User: The target is a GyrI-like domain-containing protein from Bacteroidota, and the binder is a nanobody. How does the starting design sit on it?

Target: MFSRIETLPEKKLLGKSKRMSFLNNTTRELWQWFQPRRPEIKNVVGTDLYSLEVYDDASFFKTFNPANEFNKWAAVEVSNFDHIPAELEKLIIPTGLYAVFIHKGPASEGKKTYEYIFYNWFTSSKYELDHRPHFAIMGPKYKAESPDSEEEIWIPVKKKA

Starting design: QVQLQESGGGLVQAGGSLRLSCAASGRTVSELNVGWFRQAPGKEREFVAAVGAKDGSTYYADSVKGRFTISRDNAKNTVFLQMNSLKPEDTAVYYCAGVLATVAAAAPYGLYYWGKGTQVTVSS

Backbone model:
């Protein structure tokens, strides 16, 4: 559930993007492609995996159409972009303020955590969405469909004016 | 939580009409962005129409514009899809979906409340 507010410094990521929608979600195919390519990436920082949504603009969240598309990313953090393997792409997470949440349980049960974030936490918070990537960090406690799996959900925020 | 139940499906001749209903419970329908989606055999689920909670704005897929009308009846806590001039290509299972209209209208995966679907079959 809610963990903390944190300012995240800029992060350099290497990975793969895929155009999709929440109605036609192909995240599994993206990760199946990316996982065996990870050893090609040099200069990896840490062991965390990043699962990101990059939206074209802020209007994505103003209309109800689950067929609207975004870029889904599977990525790892790198210290530099000096070598970019073929078919891999760079992404920069800009410096910014985030609300960080812990999802406990199987990854397939993520709906409850996002319901809490968007229907409960934001409703009473002094923060609003900022237009930057949304992401989950799958760290050492991530265990996919295990009931004791944990992952962090990072939501870009700014203080309400 | 929110529950959605579709009704009104059935078999209809080409050129005919049907009205689908999506009854909401657990929340008032005025708190929801509600949409209709359909899935034909062997195809991906596709967007049909939606009505917004905030201002009642309506949106339609190009394939149904001018033939289908979405509406919301707050007293009945129900969203309707009036389907006119039906074609065999409209044959599908129709699903109602909703999301609470709080911070965002199009929320990340897992925020859509889905009905179980109702079959519409249009014979030629």
């Amino acid at each position: 559930m809610f963990s903390r507010i944190e300012t995240l410094p800029e992060k350099k990521l290497l990975g793969k993007s895929k155009r999709m929608s929440f109605l036609n979600n192909t995240t599994r195919e993206l990760w199946q492609w990316f996982q065996p390519r990870r050893p090609e990436i040099k200069n990896v920082v840490g062991t965390d995996l990043y699962s990101l949504e990059v939206y074209d603009d802020a209007s994505f969240f103003k209309t109800f159409n689950p067929a609207n598309e975004f870029n889904k990313w599977a990525a790892v953090e790198v210290s530099n972009f000096d070598h970019i393997p073929a078919e891999l792409e760079k992404l920069i997470i800009p410096t910014g303020l985030y609300a960080v949440f812990i999802h406990k349980g199987p990854a397939s049960e993520g709906k409850k955590t996002y319901e809490y974030i968007f229907y409960n936490w934001f409703t009473s918070s002094k923060y609003e969405l900022d237009h930057r990537p949304h992401f989950a960090i799958m760290g050492p406690k991530y265990k996919a469909e295990s009931p004791d799996s944990e992952e962090e959900i990072w939501i870009p925020v700014k203080k309400k004016a | 939580q929110v529950q959605l139940q579709e009704s009104g499906g059935g078999l209809v001749q080409a050129g005919g009409s049907l009205r689908l209903s999506c009854a909401a419970s657990g929340r008032t329908v005025s708190e929801l962005n509600v949409g209709w989606f359909r899935q034909a055999p062997g195809k991906e689920r596709e967007f049909v129409a939606a009505v917004g909670a905030k201002d009642g704005s309506t949106y339609y897929a190009d394939s149904v514009k001018g033939r289908f009308t979405i509406s919301r009846d707050n007293a009945k806590n129900t969203v309707f899809l009036q389907m006119n001039s039906l074609k065999p290509e409209d044959t599908a299972v129709y699903y109602c979906a909703g999301v609470l209209a709080t911070v965002a209208a199009a929320a990340p995966y897992g925020l859509y409340y889905w009905g179980k679907g109702t079959q519409v079959t249009v014979s030629s």

Model: Mostly through CDR3. With each chain numbered sequentially, rather than by an antibody scheme, CDR3 lies against the target's loop from Phe60 to Pro66 and a helical face bearing Tyr114, Glu115, Phe118 and Tyr119. The nanobody's framework adds contacts with the target's Leu23, Asn24 and Asn65. All structures and verdicts on binding here come from computation, not experiment.

User: What does A105R do in CDR3?

Model: It is predicted to be damaging. The binder's Ala105 forms a backbone-to-backbone hydrogen bond with the target's Phe61 and rests against Lys62 and Thr63. With arginine, no reliable pose emerges, so poor accommodation of the long side chain is only a guess. The starting design remains the parent, the best so far on which each mutation is made.

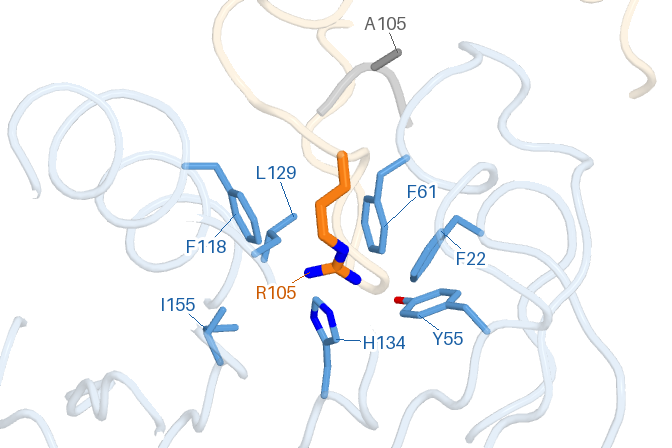
A105R laid onto the parent's pose near the target's Phe22, Phe61 and Phe118, with the old side chain gray, the new one orange and target residues blue. Throughout, dashed lines are the polar contacts of just the one model drawn; the text counts only contacts that most of the models share.

User: And A104Y, next door?

Model: This mutation is predicted to be advantageous. Alanine touches only the target's Phe61, whereas tyrosine also reaches Phe118, Phe122 and Leu129 and hydrogen-bonds to the Leu129 backbone. It displaces the binder's Val103 from Phe118 and Phe122, and its ring probably fills this hydrophobic patch better. This design becomes the parent.

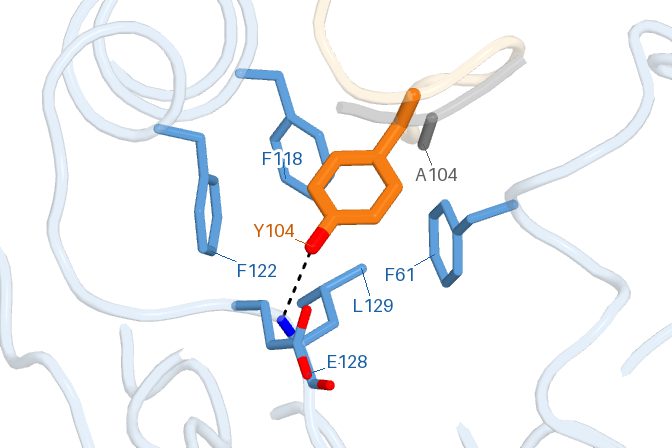
A104Y with the target's Phe61, Phe118, Phe122 and Leu129.

User: How does A105I fare?

Model: The prediction is that it is damaging, so Ala105 stays. Isoleucine keeps the backbone bond to the target's Phe61 and adds contact with Phe64, but the binder's Phe37 loses the target's Leu23, and its Ala107 loses Phe118. Extra bulk here may disturb the packing elsewhere.

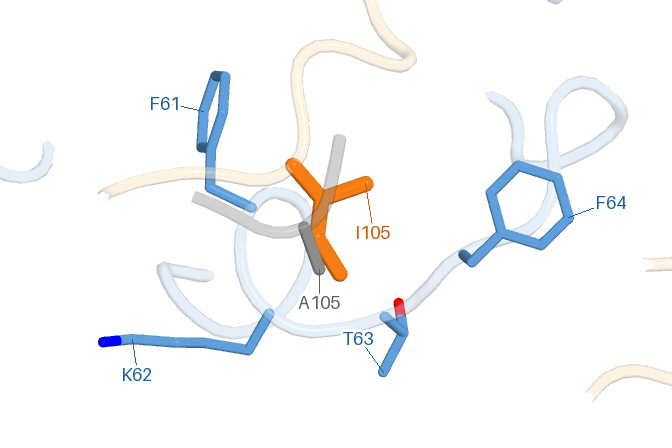
A105I with the target's Phe61, Lys62, Thr63 and Phe64.

User: What about Y109I/L111S, both in CDR3?

Model: The pair is predicted to be tolerated, with no real gain, and the parent stands. Isoleucine retains Tyr109's packing on the target's Phe22 and Tyr114 and adds Lys111, but drops the hydrogen bonds to Glu53 and Lys72. Serine trades the binder's Leu111 contacts along the helix for hydrogen bonds to the target's Glu115. Gains and losses may cancel, though neither mutation is seen alone.

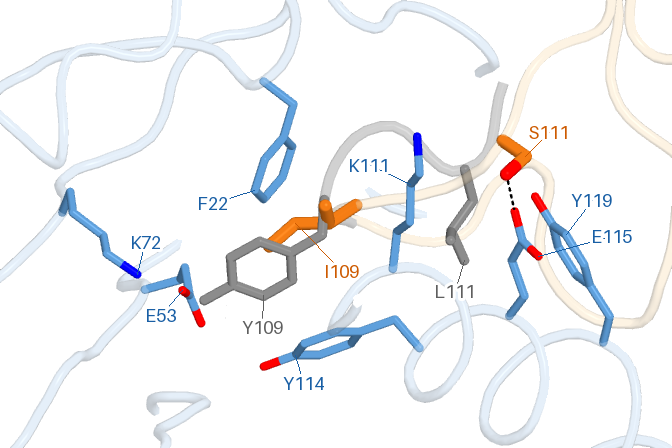
Y109I/L111S with the target's Phe22, Glu53, Lys72, Tyr114 and Glu115.

User: What happens with T102H, earlier in that loop?

Model: It is predicted to be neutral and is not kept. Histidine lies against the target's Tyr119, as threonine does, but lacks threonine's hydrogen bond to the Phe118 backbone. That bond seems dispensable.

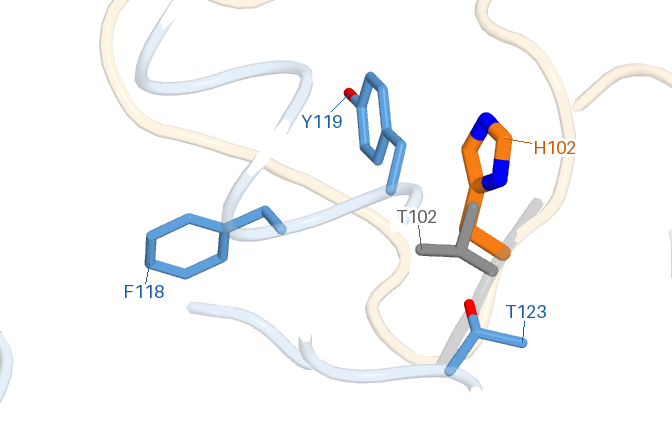
T102H with the target's Phe118, Tyr119 and Thr123.

User: And Y112F, toward the end of CDR3?

Model: Removing this hydroxyl is predicted to be tolerated, leaving the parent unchanged. Either ring sits against the target's Phe64 and Pro66, which suggests that the ring makes the contact and the hydroxyl adds little.

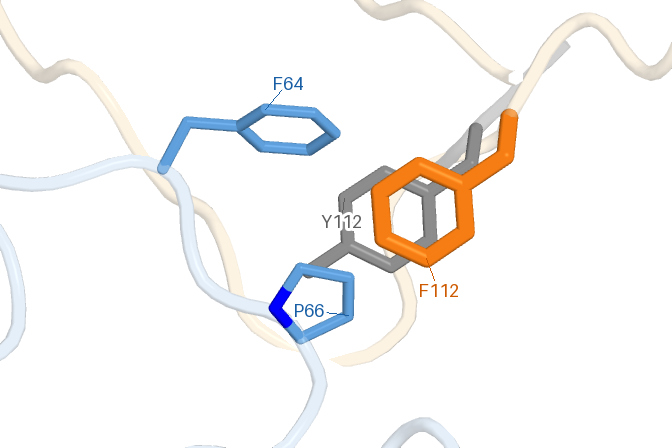
Y112F with the target's Phe64 and Pro66.

User: What comes of A106K/L111Y?

Model: Together they are predicted to be severely damaging, and both are dropped. In the parent, the binder's Ala106 touches the target's Phe61 and bonds to its backbone, while the binder's Leu111 lies along the helix from Lys111 to Tyr119. The mutant has no dependable pose. Lysine may be ill suited to aromatic surroundings, or tyrosine may crowd the helix, but the blame cannot be assigned.

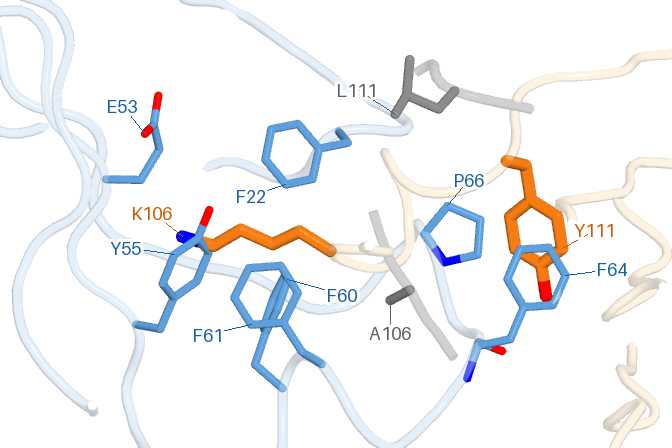
A106K/L111Y laid onto the parent's pose near the target's Phe22, Phe60, Phe61 and Phe64.

User: What about Y59Q/A106F, in CDR2 and CDR3?

Model: This combination is predicted to be strongly advantageous. Where Ala106 meets only the target's Phe61, phenylalanine nestles among Phe22, Phe60, Phe61, Thr63, Phe64, Asn65 and Pro66, although alanine's backbone bond is lost. The binder's Gln59 settles against the target's Thr63, which Tyr59 only grazes. Burying a ring in an aromatic pocket is a plausible source of the gain, but this design cannot separate the mutations. Both enter the parent.

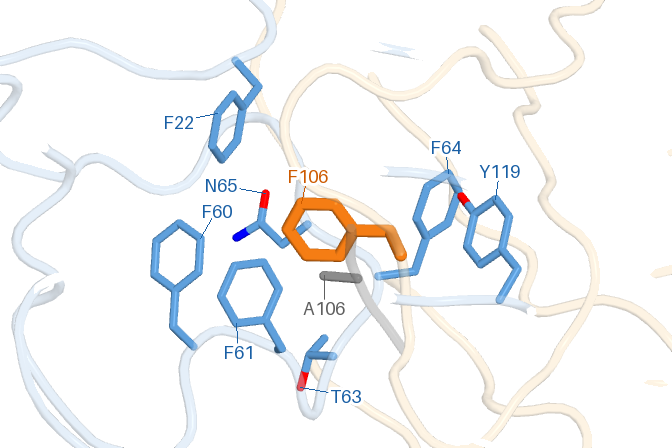
A106F with the target's Phe22, Phe60, Phe61, Thr63 and Phe64.

User: How does G52H do in CDR2?

Model: It is predicted to be advantageous and is carried forward. Glycine has no lasting contact with the target, while histidine leans on Thr63 and hydrogen-bonds to the Phe64 backbone. CDR2 thus appears to gain a hold on the same target loop that CDR3 grips.

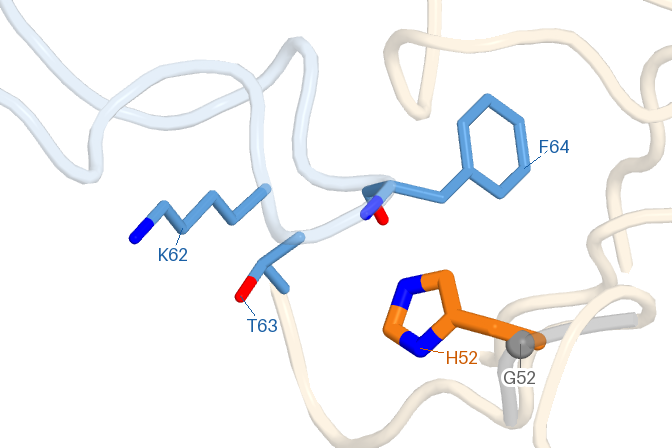
G52H with the target's Lys62, Thr63 and Phe64.

User: What if F106A puts the alanine back?

Model: The reversal is predicted to be highly damaging. Alanine recovers its backbone bond with the target's Phe61 but leaves the rest of the pocket, and the binder's His52 slips off the target's Thr63. Since Gln59 is still present, this isolates Phe106 as a major contributor, and it stays.

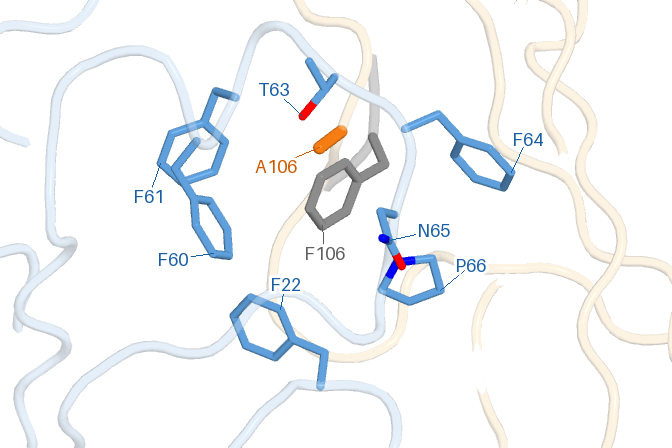
F106A with the target's Phe22, Phe60, Phe61, Phe64 and Pro66.

User: And A105R on the current parent?

Model: Here it is predicted to be very damaging, so it is discarded. Arginine keeps the backbone bond to the target's Phe61 and adds a bond to the Lys62 backbone, but gives up alanine's contact with Phe64. The binder's His52 and Phe106 both lose the target's Thr63. As with isoleucine, a larger side chain seems to unsettle other contacts.

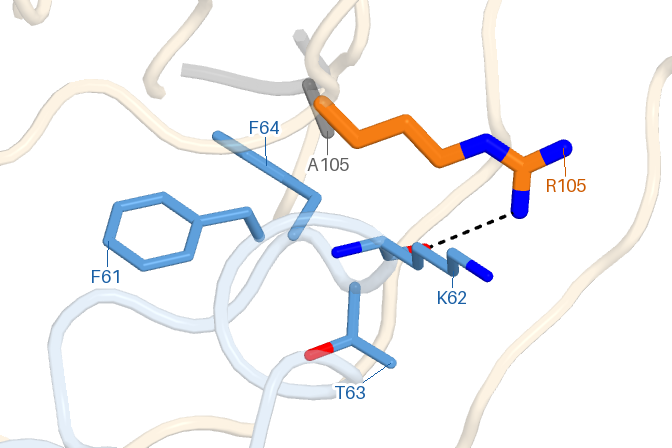
A105R with the target's Phe61, Lys62, Thr63 and Phe64.

User: What does H52F do?

Model: A heavily damaging effect is predicted, and His52 stays. Phenylalanine touches the target's Phe64 but cannot make histidine's hydrogen bond to that backbone, and both it and the binder's Gln59 lose the target's Thr63. The position appears to reward a polar ring rather than bulk alone.

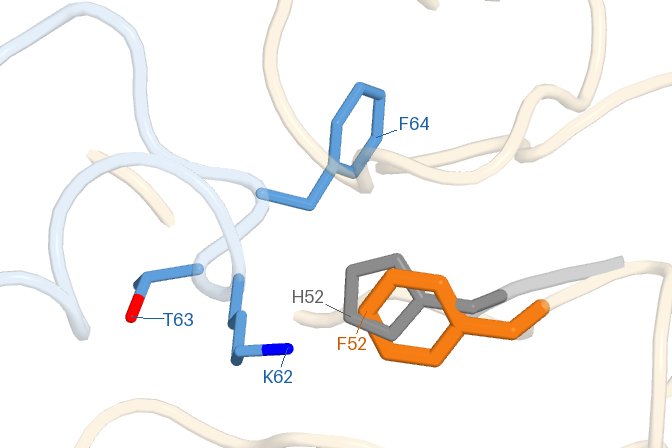
H52F with the target's Lys62, Thr63 and Phe64.

User: What about G110H in CDR3?

Model: It is predicted to be severely damaging and is not adopted. Glycine hardly meets the target's Glu115, whereas histidine hydrogen-bonds to it and touches Tyr119. However, backbone hydrogen bonds vanish from the binder's Ala107 to the target's Tyr119, and from the binder's Leu111 to the target's Glu115. Glycine probably lets the loop lie close to the helix.

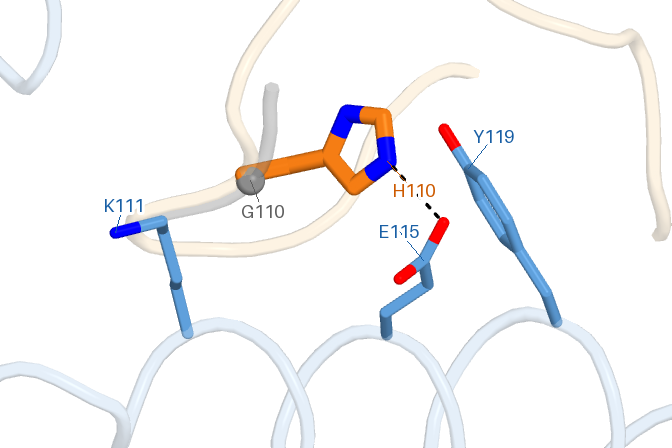
G110H with the target's Lys111, Glu115 and Tyr119.

User: And F106D?

Model: Aspartate is predicted to be highly damaging, so the parent holds. Of the target residues around the phenylalanine, it reaches only Phe61 and Phe64. A short, charged side chain probably leaves the pocket underfilled and is costly to bury.

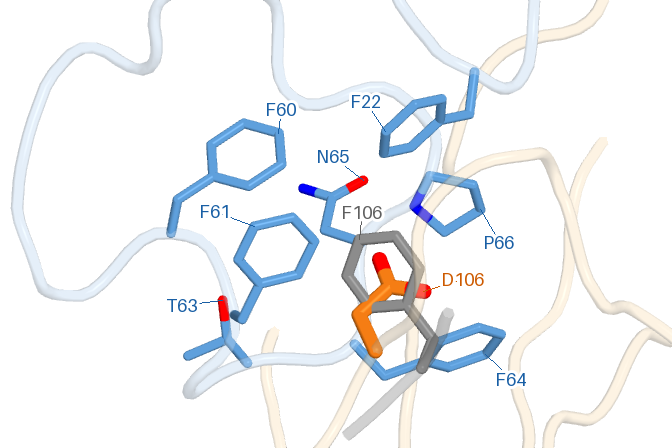
F106D with the target's Phe22, Phe60, Phe61, Phe64 and Pro66.

User: How does T102V/G110I turn out?

Model: For this pair the prediction is strongly damaging, and neither is retained. Valine preserves threonine's contact with the target's Tyr119. Isoleucine presses on Glu115 and Tyr119, while the binder's Ala107 again loses its backbone bond to Tyr119. The resemblance to G110H points toward position 110, though valine's share is unresolved.

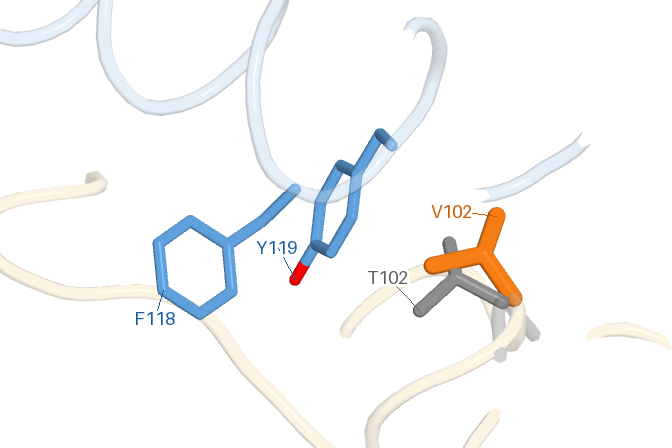
T102V with the target's Phe118 and Tyr119.

User: What about Y104W/F106W?

Model: The larger rings are predicted to be very damaging together, and are not kept. The binder's Trp104 keeps tyrosine's packing and adds the target's Lys62, but loses the bond to the Leu129 backbone. Its Trp106 occupies much the same pocket as phenylalanine and bonds to the target's Thr63 backbone. Elsewhere, hydrogen bonds disappear from the binder's Ala107 to the target's Tyr119, and from its Glu44 to the target's Asn24. Either ring, or both, may be too big.

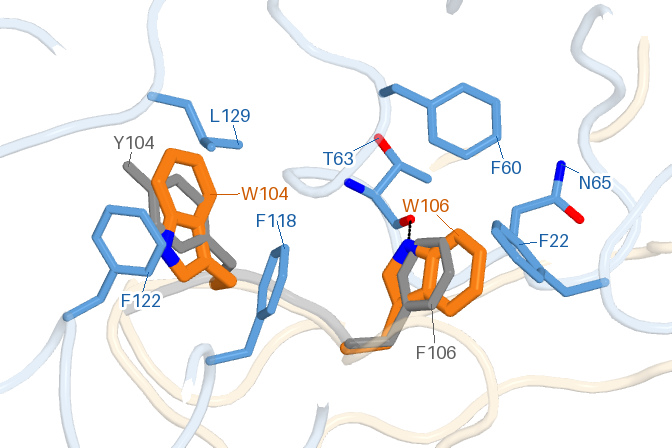
Y104W/F106W with the target's Phe22, Phe60, Thr63, Phe118, Phe122 and Leu129.

User: Which design is best overall?

Model: The one carrying G52H/Y59Q/A104Y/A106F. It is predicted to bind far better than the start, with a confidently modelled interface.

Final design: QVQLQESGGGLVQAGGSLRLSCAASGRTVSELNVGWFRQAPGKEREFVAAVHAKDGSTQYADSVKGRFTISRDNAKNTVFLQMNSLKPEDTAVYYCAGVLATVYAFAPYGLYYWGKGTQVTVSS

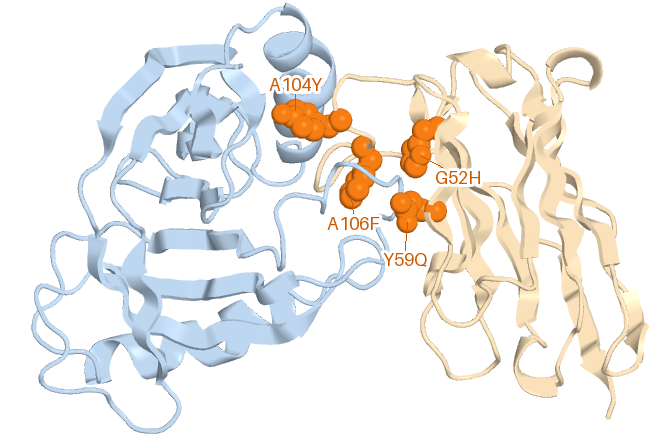
The whole final complex, with the target pale blue, the binder pale orange and side chains that differ from the start as orange spheres.

User: So what does this target want from a binder?

Model: The predictions favor well-fitted aromatic rings in CDR3: Phe106 in the pocket lined by the target's Phe22, Phe60, Phe61, Phe64 and Pro66, and Tyr104 against the target's Phe118, Phe122 and Leu129, where it also bonds to the backbone. In CDR2 they favor His52, a polar ring that bonds to the target's Phe64 backbone. The binder's Gln59 accompanies these, but its own worth is unknown.

They also favor keeping the binder's Ala105 and Gly110 small, apparently so that CDR3 can hug the target. There is more latitude at binder positions 102 and 112, where histidine and phenylalanine respectively are tolerated in an earlier parent. They argue against bulk at 105 or 110, alanine or aspartate at 106, phenylalanine at 52, and tryptophan at 104 and 106 together. A new contact is a poor bargain in these models when it costs the binder its existing hold nearby.